Side chains at the interface of a minibinder and a Pasteurellaceae 6-phosphofructokinase

The surface this binder covers has three parts: a set of strands carrying mixed polar and nonpolar side chains, a helical stretch where arginines lie beside hydrophobic residues, and several largely polar loops. It belongs to a 6-phosphofructokinase from Pasteurellaceae, and the sequence here may be just one domain of that protein.

Target sequence: MKIKKTLGFLTALFLAACASKPQLQVPQSLQHNQKTYDLASRQDLDSVTRYFYVLPGEQASKWQSAVEILLDRGEQHRTLEERAEWRKKIYTNTGVKYFKLDVKDDALYSYVIYEPSAQSKDWQVNVAKGKNVAPCGFVQYQYSMKIPRTHKLRNMSNKKIISHLKKFFVDKEMKKLTQADWALGCRR

The binder has 91 residues and meets this surface mainly through its first strand and first two helices.

Starting design: GKEKVPLKPGETREFKLYLSDARNIIPFKVNYGLKVIKVIVELLDEIAEEIGDEDAEVVVRMKRIGDLVIVTVQLVSNPKIVLEEVVDLND

This is the structural model for those sequences.
Amino acid sequence: MKIKKTLGFLTALFLAACASKPQLQVPQSLQHNQKTYDLASRQDLDSVTRYFYVLPGEQASKWQSAVEILLDRGEQHRTLEERAEWRKKIYTNTGVKYFKLDVKDDALYSYVIYEPSAQSKDWQVNVAKGKNVAPCGFVQYQYSMKIPRTHKLRNMSNKKIISHLKKFFVDKEMKKLTQADWALGCRR
Amino acid sequence: GKEKVPLKPGETREFKLYLSDARNIIPFKVNYGLKVIKVIVELLDEIAEEIGDEDAEVVVRMKRIGDLVIVTVQLVSNPKIVLEEVVDLND
């Protein structure tokens, strides 16, 4: 009884699969404060991609309020606490006076209040919530509001203006970010 | 210690921004280390004061030569308006 050796040549065509970067799924339009914000620009800034949304009739160059989705792919995996500490260093190092960063419930919450300057004549309030979203990276949702210098605000001290912005803008928007989840999917 | 940057020696990176939007971009979205970011913010403040137009668009450029990073901020509408500063990554 002879054992037949069958030498099968399995010709497997291995397509060279180029590893593609994970893709953050961002919408063309989103709702914030019952208003529709439309994607106005995408900016690639090395390891960071910025998706910027404005109201109808506004532009990325000129807006009164905006939503931003930021993806930081980062070559290093930073904890949210490390990101918060880094951000505090940047703000302190660059002279930002009014900010807070807080890591809770697996999210980095932040606000910043910017004073009027030569770069921008309005007060500005930013509120943000960020999470690590595997395998994409760090993803942040930020809402930005330019606060017109009305006659009332011109007559207030900076201390009173800051208290007003915290009470009527920061606290309200931060509460919404804390209570809401956004569904930004990451696909390989 | 030496500050880490995402630039290899000899590389140049640049990006555009509107001056009124710089607050949203620079301190958080550009991960170039504290020294480079501080110089970028300083040059943005200087060019904003010089031109007095918050709607202006500028180019921020970083060029690495050895352990030095040359930071340039240049007005898009008039490229003759340019500010420059050198960052030593070892300082």
């Amino acid at each position: 009884m002879k054992i037949k050796k069958t030498l099968g040549f399995l010709t497997a065509l291995f397509l060279a699969a180029c590893a593609s970067k994970p893709q953050l799924q961002v919408p063309q339009s989103l709702q914030h404060n019952q208003k529709t914000y439309d994607l106005a620009s995408r900016q690639d800034l090395d390891s960071v991609t910025r998706y910027f949304y404005v109201l109808p009739g506004e532009q990325a160059s000129k807006w009164q309020s905006a939503v931003e989705i930021l993806l930081d792919r980062g070559e290093q995996h930073r904890t949210l606490e490390e990101r918060a500490e880094w951000r505090k260093k940047i703000y302190t190092n660059t002279g930002v006076k009014y900010f807070k960063l807080d890591v809770k419930d697996d999210a980095l919450y932040s606000y910043v209040i910017y004073e009027p300057s030569a770069q921008s004549k309005d007060w500005q309030v930013n509120v943000a919530k960020g999470k690590n979203v595997a395998p994409c990276g760090f993803v942040q949702y930020q809402y930005s509001m330019k606060i017109p210098r009305t006659h009332k605000l011109r007559n207030m001290s900076n201390k009173k203006i800051i208290s007003h912005l915290k009470k009527f803008f920061v606290d309200k928007e931060m509460k919404k970010l804390t209570q809401a989840d956004w569904a930004l999917g990451c696909r390989r | 210690g030496k500050e880490k940057v995402p630039l290899k020696p000899g590389e140049t990176r640049e990006f555009k921004l509107y001056l009124s939007d710089a607050r949203n971009i620079i301190p958080f979205k550009v991960n170039y280390g504290l020294k480079v970011i501080k110089v970028i913010v300083e040059l943005l403040d200087e060019i904003a004061e010089e031109i007095g137009d918050e709607d202006a668009e500028v180019v921020v450029r970083m060029k690495r030569i050895g352990d030095l990073v040359i930071v340039t901020v240049q007005l898009v509408s008039n490229p003759k308006i340019v500010l420059e500063e050198v960052v030593d990554l070892n300082d």

All structures and effects on binding are predictions rather than measurements, and they may be mistaken. Each design makes one swap in the parent, meaning the best design so far, and is ranked against it.

Problem. Binder Leu34, in the second helix, rests against target Trp86, Lys89, Ile90 and Asn93, with a backbone hydrogen bond to Asn93. What does Leu34→Pro do?

Solution. The swap is predicted to be deleterious, so leucine stays. Proline only grazes Asn93, and the binder sits differently on the target. Lost packing and proline's constrained backbone probably both contribute.

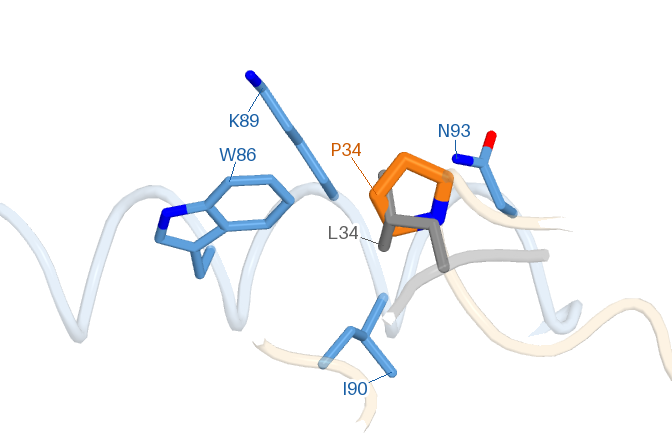
Leu34→Pro, with the old side chain in gray, the new one in orange, and target Trp86, Lys89, Ile90 and Asn93 in blue. Throughout, dashed lines are the polar contacts of just the one model drawn; the text follows the consensus of the predictions, so the two can differ.

Problem. Val30, in the binder's first helix, has no steady contact with the target. How does Val30→Glu fare?

Solution. Computed binding goes up, and this design becomes the parent. Glu30 forms salt bridges with target Arg83 and Arg87, and meets Trp86 through packing and a backbone hydrogen bond. Pairing with the arginines apparently outweighs repulsion from the target's nearby Asp72.

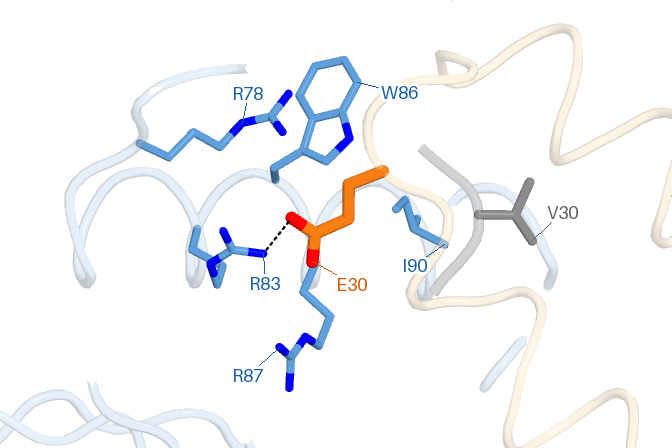
Val30→Glu, with the old binder laid onto the new pose, beside target Arg78, Arg83, Trp86, Arg87 and Ile90.

Problem. Ser77 lies in a binder loop and also lacks a steady partner. Does Ser77→Lys matter?

Solution. It is predicted to be neutral and is not kept. Lysine finds no lasting contact either, which probably explains the result.

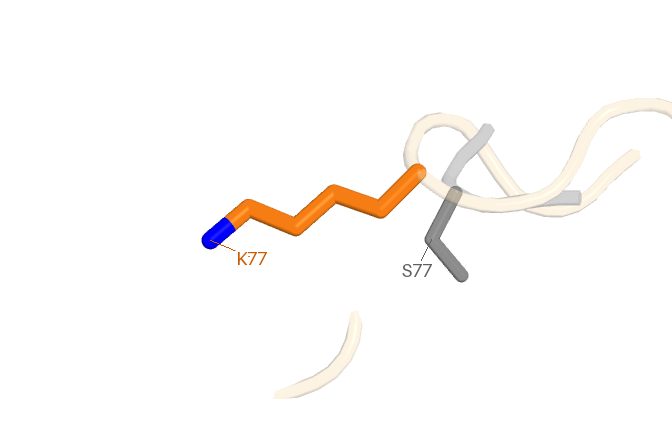
Ser77→Lys, with no target residue near enough to draw.

Problem. Arg23, in the binder's first helix, lies against target Tyr114 and Gln124. It hydrogen bonds to Ser117, to the backbone of Glu115 and, through its own backbone, to Tyr114. What follows from Arg23→His?

Solution. The design scores about level with the parent, which stands. Histidine keeps only the packing and backbone bond with Tyr114, suggesting that arginine's longer reach adds little.

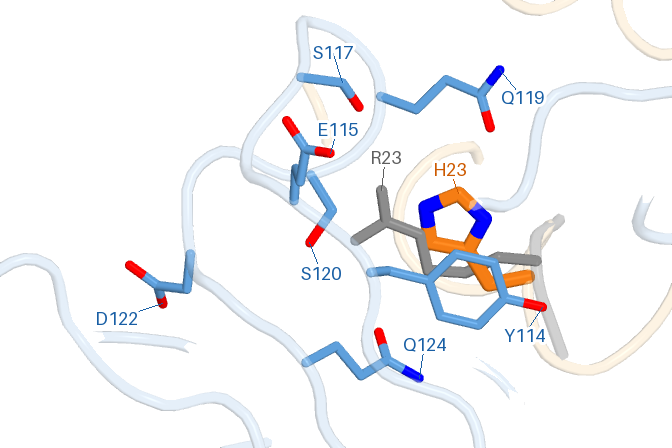
Arg23→His among target residues including Tyr114, Glu115, Ser117 and Gln124.

Problem. Leu44, in the binder's second helix, just brushes target Gln119. What should we expect of Leu44→Ala?

Solution. It is expected to reduce affinity greatly and is dropped. Alanine still brushes Gln119, but elsewhere binder Arg13 and Val41 lose their packing against target Asp46 and Thr94, respectively, and binder Asn31 loses its hydrogen bond to Ser47. The local contact does not explain so large an effect. Perhaps leucine supports the binder's own fold and so positions other residues.

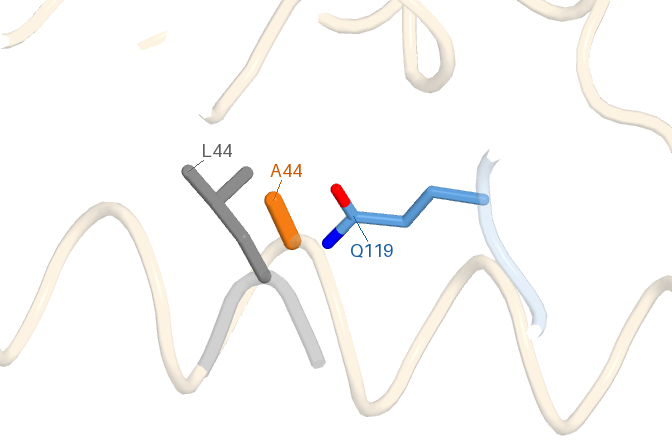
Leu44→Ala beside target Gln119.

Problem. Tyr32, in the binder's first helix, hydrogen bonds to Asp46 in a target loop. How does Tyr32→His compare?

Solution. It scores below the parent, and tyrosine remains. Histidine also bonds to Asp46, so the contacts leave the loss unexplained.

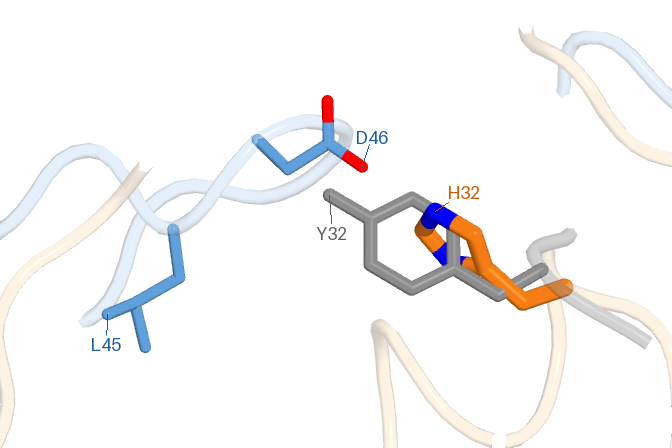
Tyr32→His beside target Leu45 and Asp46.

Problem. In the current parent, binder Leu34 touches target Trp86, Lys89 and Ile90, with its backbone bonded to Asn93. What happens with Leu34→Arg?

Solution. The swap is predicted to destabilize the complex and is set aside. Arginine keeps the backbone bond and lies along Lys89, Ile90 and Asn93, but no longer meets Trp86. Taken with the proline result, this suggests that the partly hydrophobic patch prefers a nonpolar residue that sits comfortably in a helix.

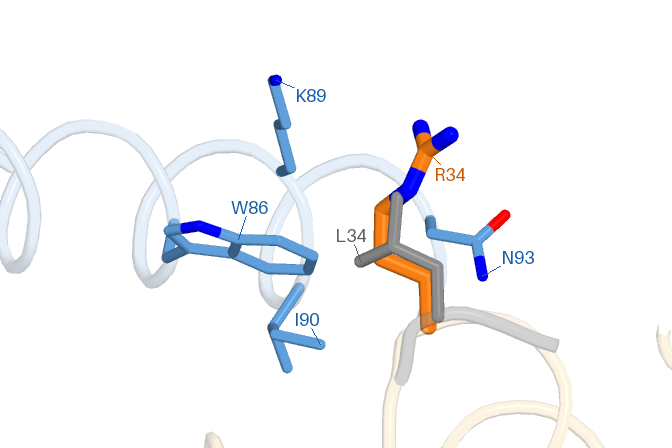
Leu34→Arg with target Trp86, Lys89, Ile90 and Asn93.

Problem. Lys29, in the binder's first helix, pairs with target Glu68 in the starting design, but in the parent it hydrogen bonds to the backbone of Leu45 instead. What is the effect of Lys29→Ile?

Solution. It is expected to enhance affinity, and the new parent carries both Glu30 and Ile29. Isoleucine makes only glancing contact with Leu45, while binder Glu30 and Leu34 lose their packing against Trp86 and binder Asn31 loses its bond to Ser47. The contacts thus do not account for the gain. One possibility is that lysine without an acidic partner is costly to bury.

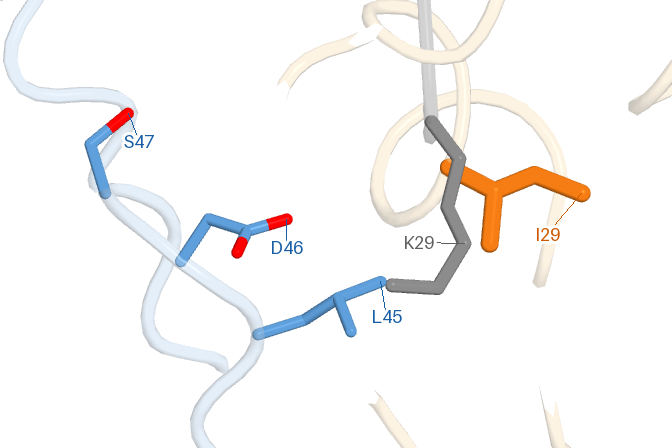
Lys29→Ile near target Leu45, Asp46 and Ser47.

Problem. Binder Arg23 now rests against target Tyr114, Ser120 and Gln124, with hydrogen bonds to Tyr114, Glu115, Ser120 and Asp122. Where does Arg23→Pro rank?

Solution. Computed binding hardly changes, and the parent is retained. Like histidine, proline preserves the packing and backbone bond with Tyr114 and gives up the rest. Arginine's wider network again appears dispensable.

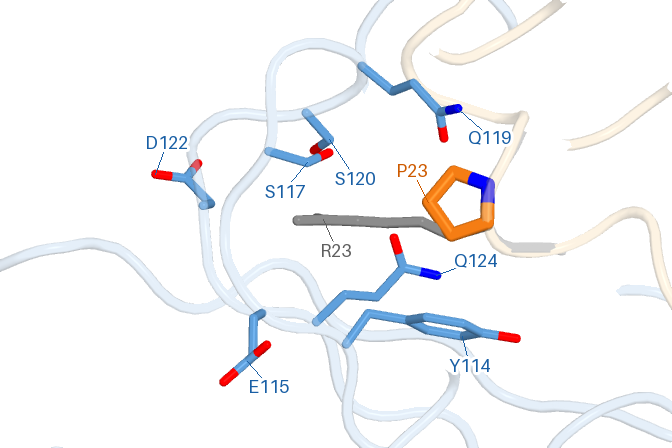
Arg23→Pro among target residues including Tyr114, Glu115, Ser120, Asp122 and Gln124.

Problem. Glu54, in a binder loop, touches target Ser120 and hydrogen bonds to it and to the backbone of Lys121. What comes of removing its charge with Glu54→Gln?

Solution. The swap is predicted to be neutral and is not carried forward. Glutamine keeps those contacts, adding packing against Gln119 and a bond to the Ser120 backbone. Hydrogen bonding here seems not to require a charge.

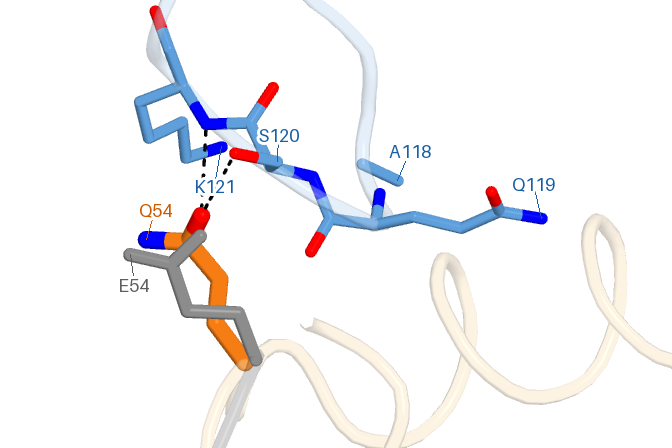
Glu54→Gln beside target Ala118, Gln119, Ser120 and Lys121.

Problem. Phe28, in the binder's first helix, lies across target strand residues Gln43, Asp44, Leu45, Val48 and Arg50. What does the added hydroxyl of Phe28→Tyr do?

Solution. Expected affinity is about the same, so phenylalanine stays. Tyrosine retains most of the packing and bonds to the backbone of Asp44. That bond may only repay the cost of taking the hydroxyl out of water.

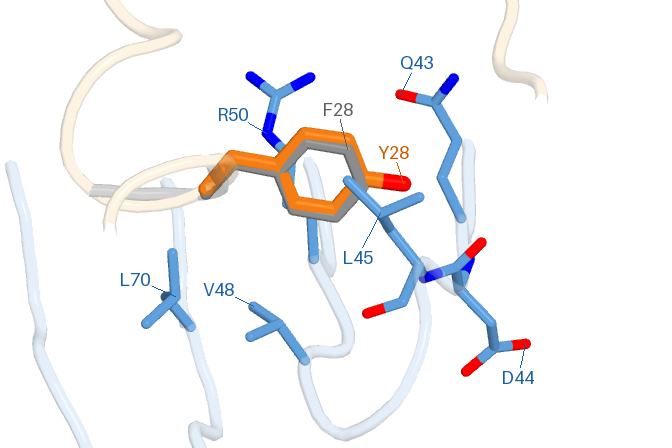
Phe28→Tyr with target Gln43, Asp44, Leu45, Val48, Arg50 and Leu70.

Problem. Binder Tyr32 now leans on target Leu45 and Asp46 while hydrogen bonding to the latter. How does Tyr32→Arg turn out?

Solution. It scores alongside the parent and is not adopted. Arginine touches Leu45 and forms a salt bridge with Asp46, apparently an even trade. Since histidine fares worse in an earlier parent, side-chain reach may matter here.

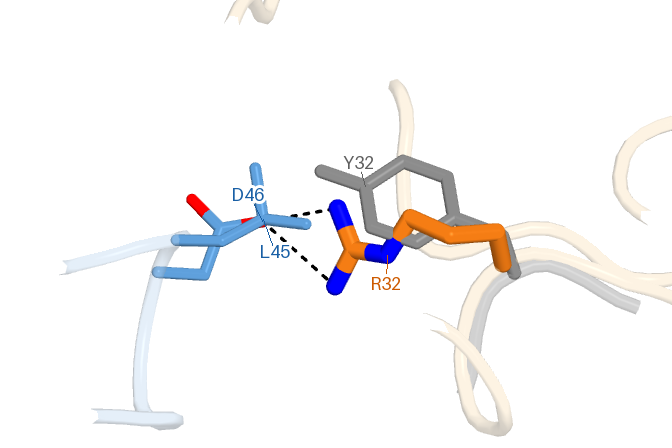
Tyr32→Arg beside target Leu45 and Asp46.

Problem. Consider binder Phe28 again, on its patch of target Gln43, Asp44, Leu45, Val48 and Arg50. What if Phe28→Leu replaces the ring?

Solution. Computed binding holds roughly steady, and the parent is unchanged. Leucine still reaches Gln43, Leu45 and Arg50, so an aromatic ring seems unnecessary.

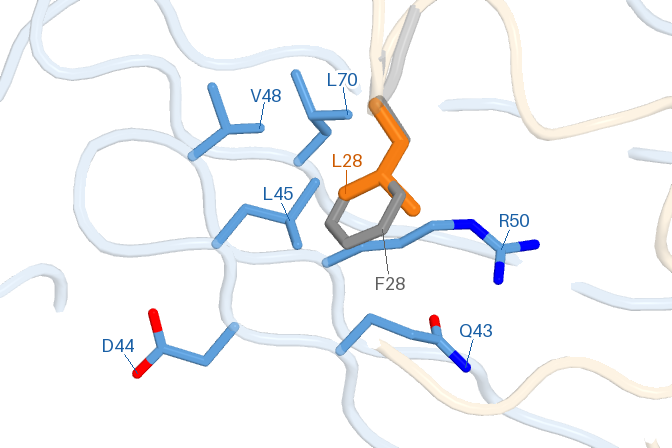
Phe28→Leu with target Gln43, Asp44, Leu45, Val48, Arg50 and Leu70.

Problem. Phe28→Met offers that same target patch a flexible, unbranched binder side chain. Does the prediction move?

Solution. This too is predicted to be neutral and is not kept. Methionine settles against target Gln43, Arg50 and Leu70. The patch appears to accept sizeable, mostly nonpolar side chains of several shapes.

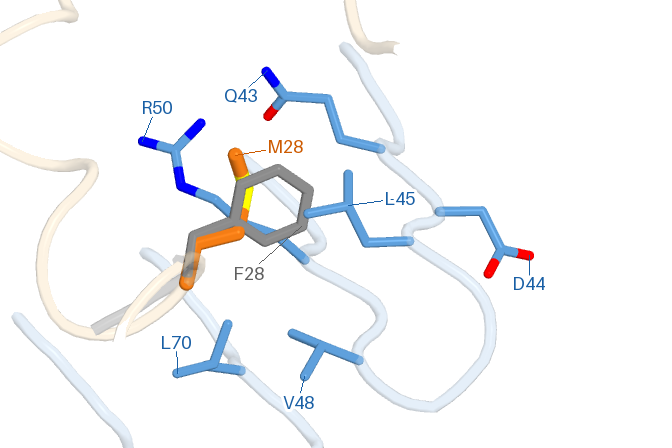
Phe28→Met with target Gln43, Asp44, Leu45, Val48, Arg50 and Leu70.

Problem. With Ile29 in place, binder Arg23 contacts target Tyr114, Glu115, Ser120, Asp122 and Gln124. How does Arg23→His behave in this setting?

Solution. It again scores about even, and arginine remains. Histidine rests on Tyr114 and hydrogen bonds to Gln119, while its backbone bonds to Asn126. Every variant here touches Tyr114, whereas the polar partners seem exchangeable.

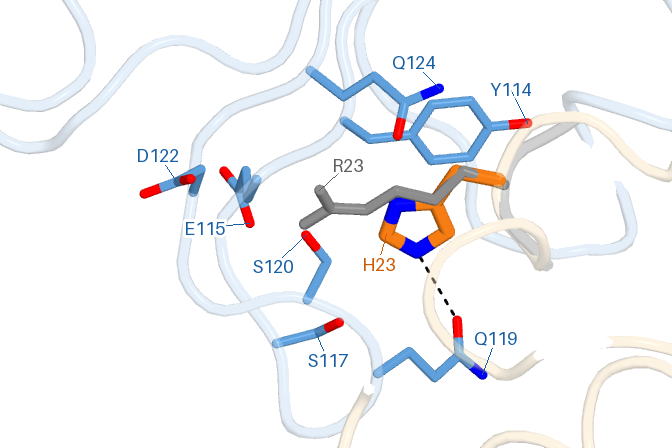
Arg23→His among target residues including Tyr114, Gln119, Ser120 and Gln124.

Problem. Tyr18, in the binder's first strand, covers target loop residues Ala60 and Ser61. What results from Tyr18→Ser?

Solution. Predicted affinity is little changed, and tyrosine is retained. Serine loses Ala60 but touches Ser61 and bonds to its backbone, while binder Ser20 trades its bond with that backbone for one with target Lys146. The polar contacts may offset the lost ring.

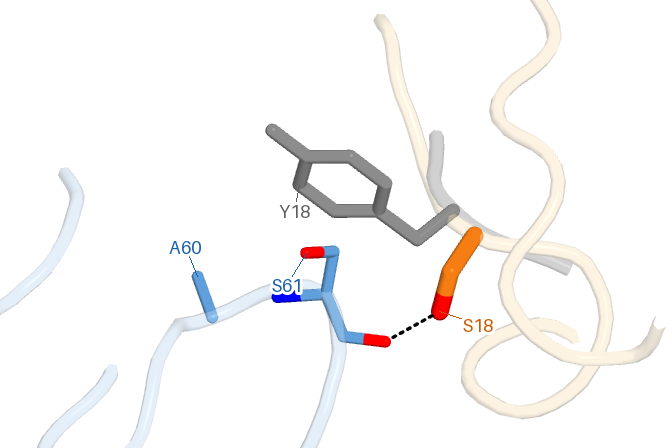
Tyr18→Ser beside target Ala60 and Ser61.

The best design of the series carries Val30→Glu and Lys29→Ile, and its computed binding is far above that of the start.

Final design: GKEKVPLKPGETREFKLYLSDARNIIPFIENYGLKVIKVIVELLDEIAEEIGDEDAEVVVRMKRIGDLVIVTVQLVSNPKIVLEEVVDLND

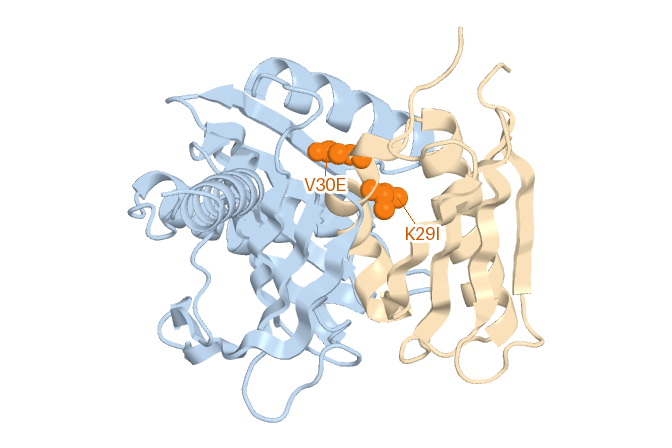
The whole final complex, with the target in pale blue, the binder in pale orange, and binder Ile29 and Glu30 as orange spheres.

What, then, does this target want? In the binder's first helix, the predictions favor an acidic side chain at position 30, facing target Arg83 and Arg87, and nonpolar isoleucine over lysine at 29. They accept several bulky, mostly nonpolar residues at 28 against the target's strands, and tyrosine or arginine at 32 beside target Asp46. Binder positions 18, 23, 54 and 77 tolerate the swaps tried, without a clear gain.

In the second helix, the predictions favor leucine at 34, against target Ile90, and especially leucine at 44, despite its slight contact with the target. The choices they argue against are proline or arginine at 34, histidine at 32 and, most strongly, alanine at 44.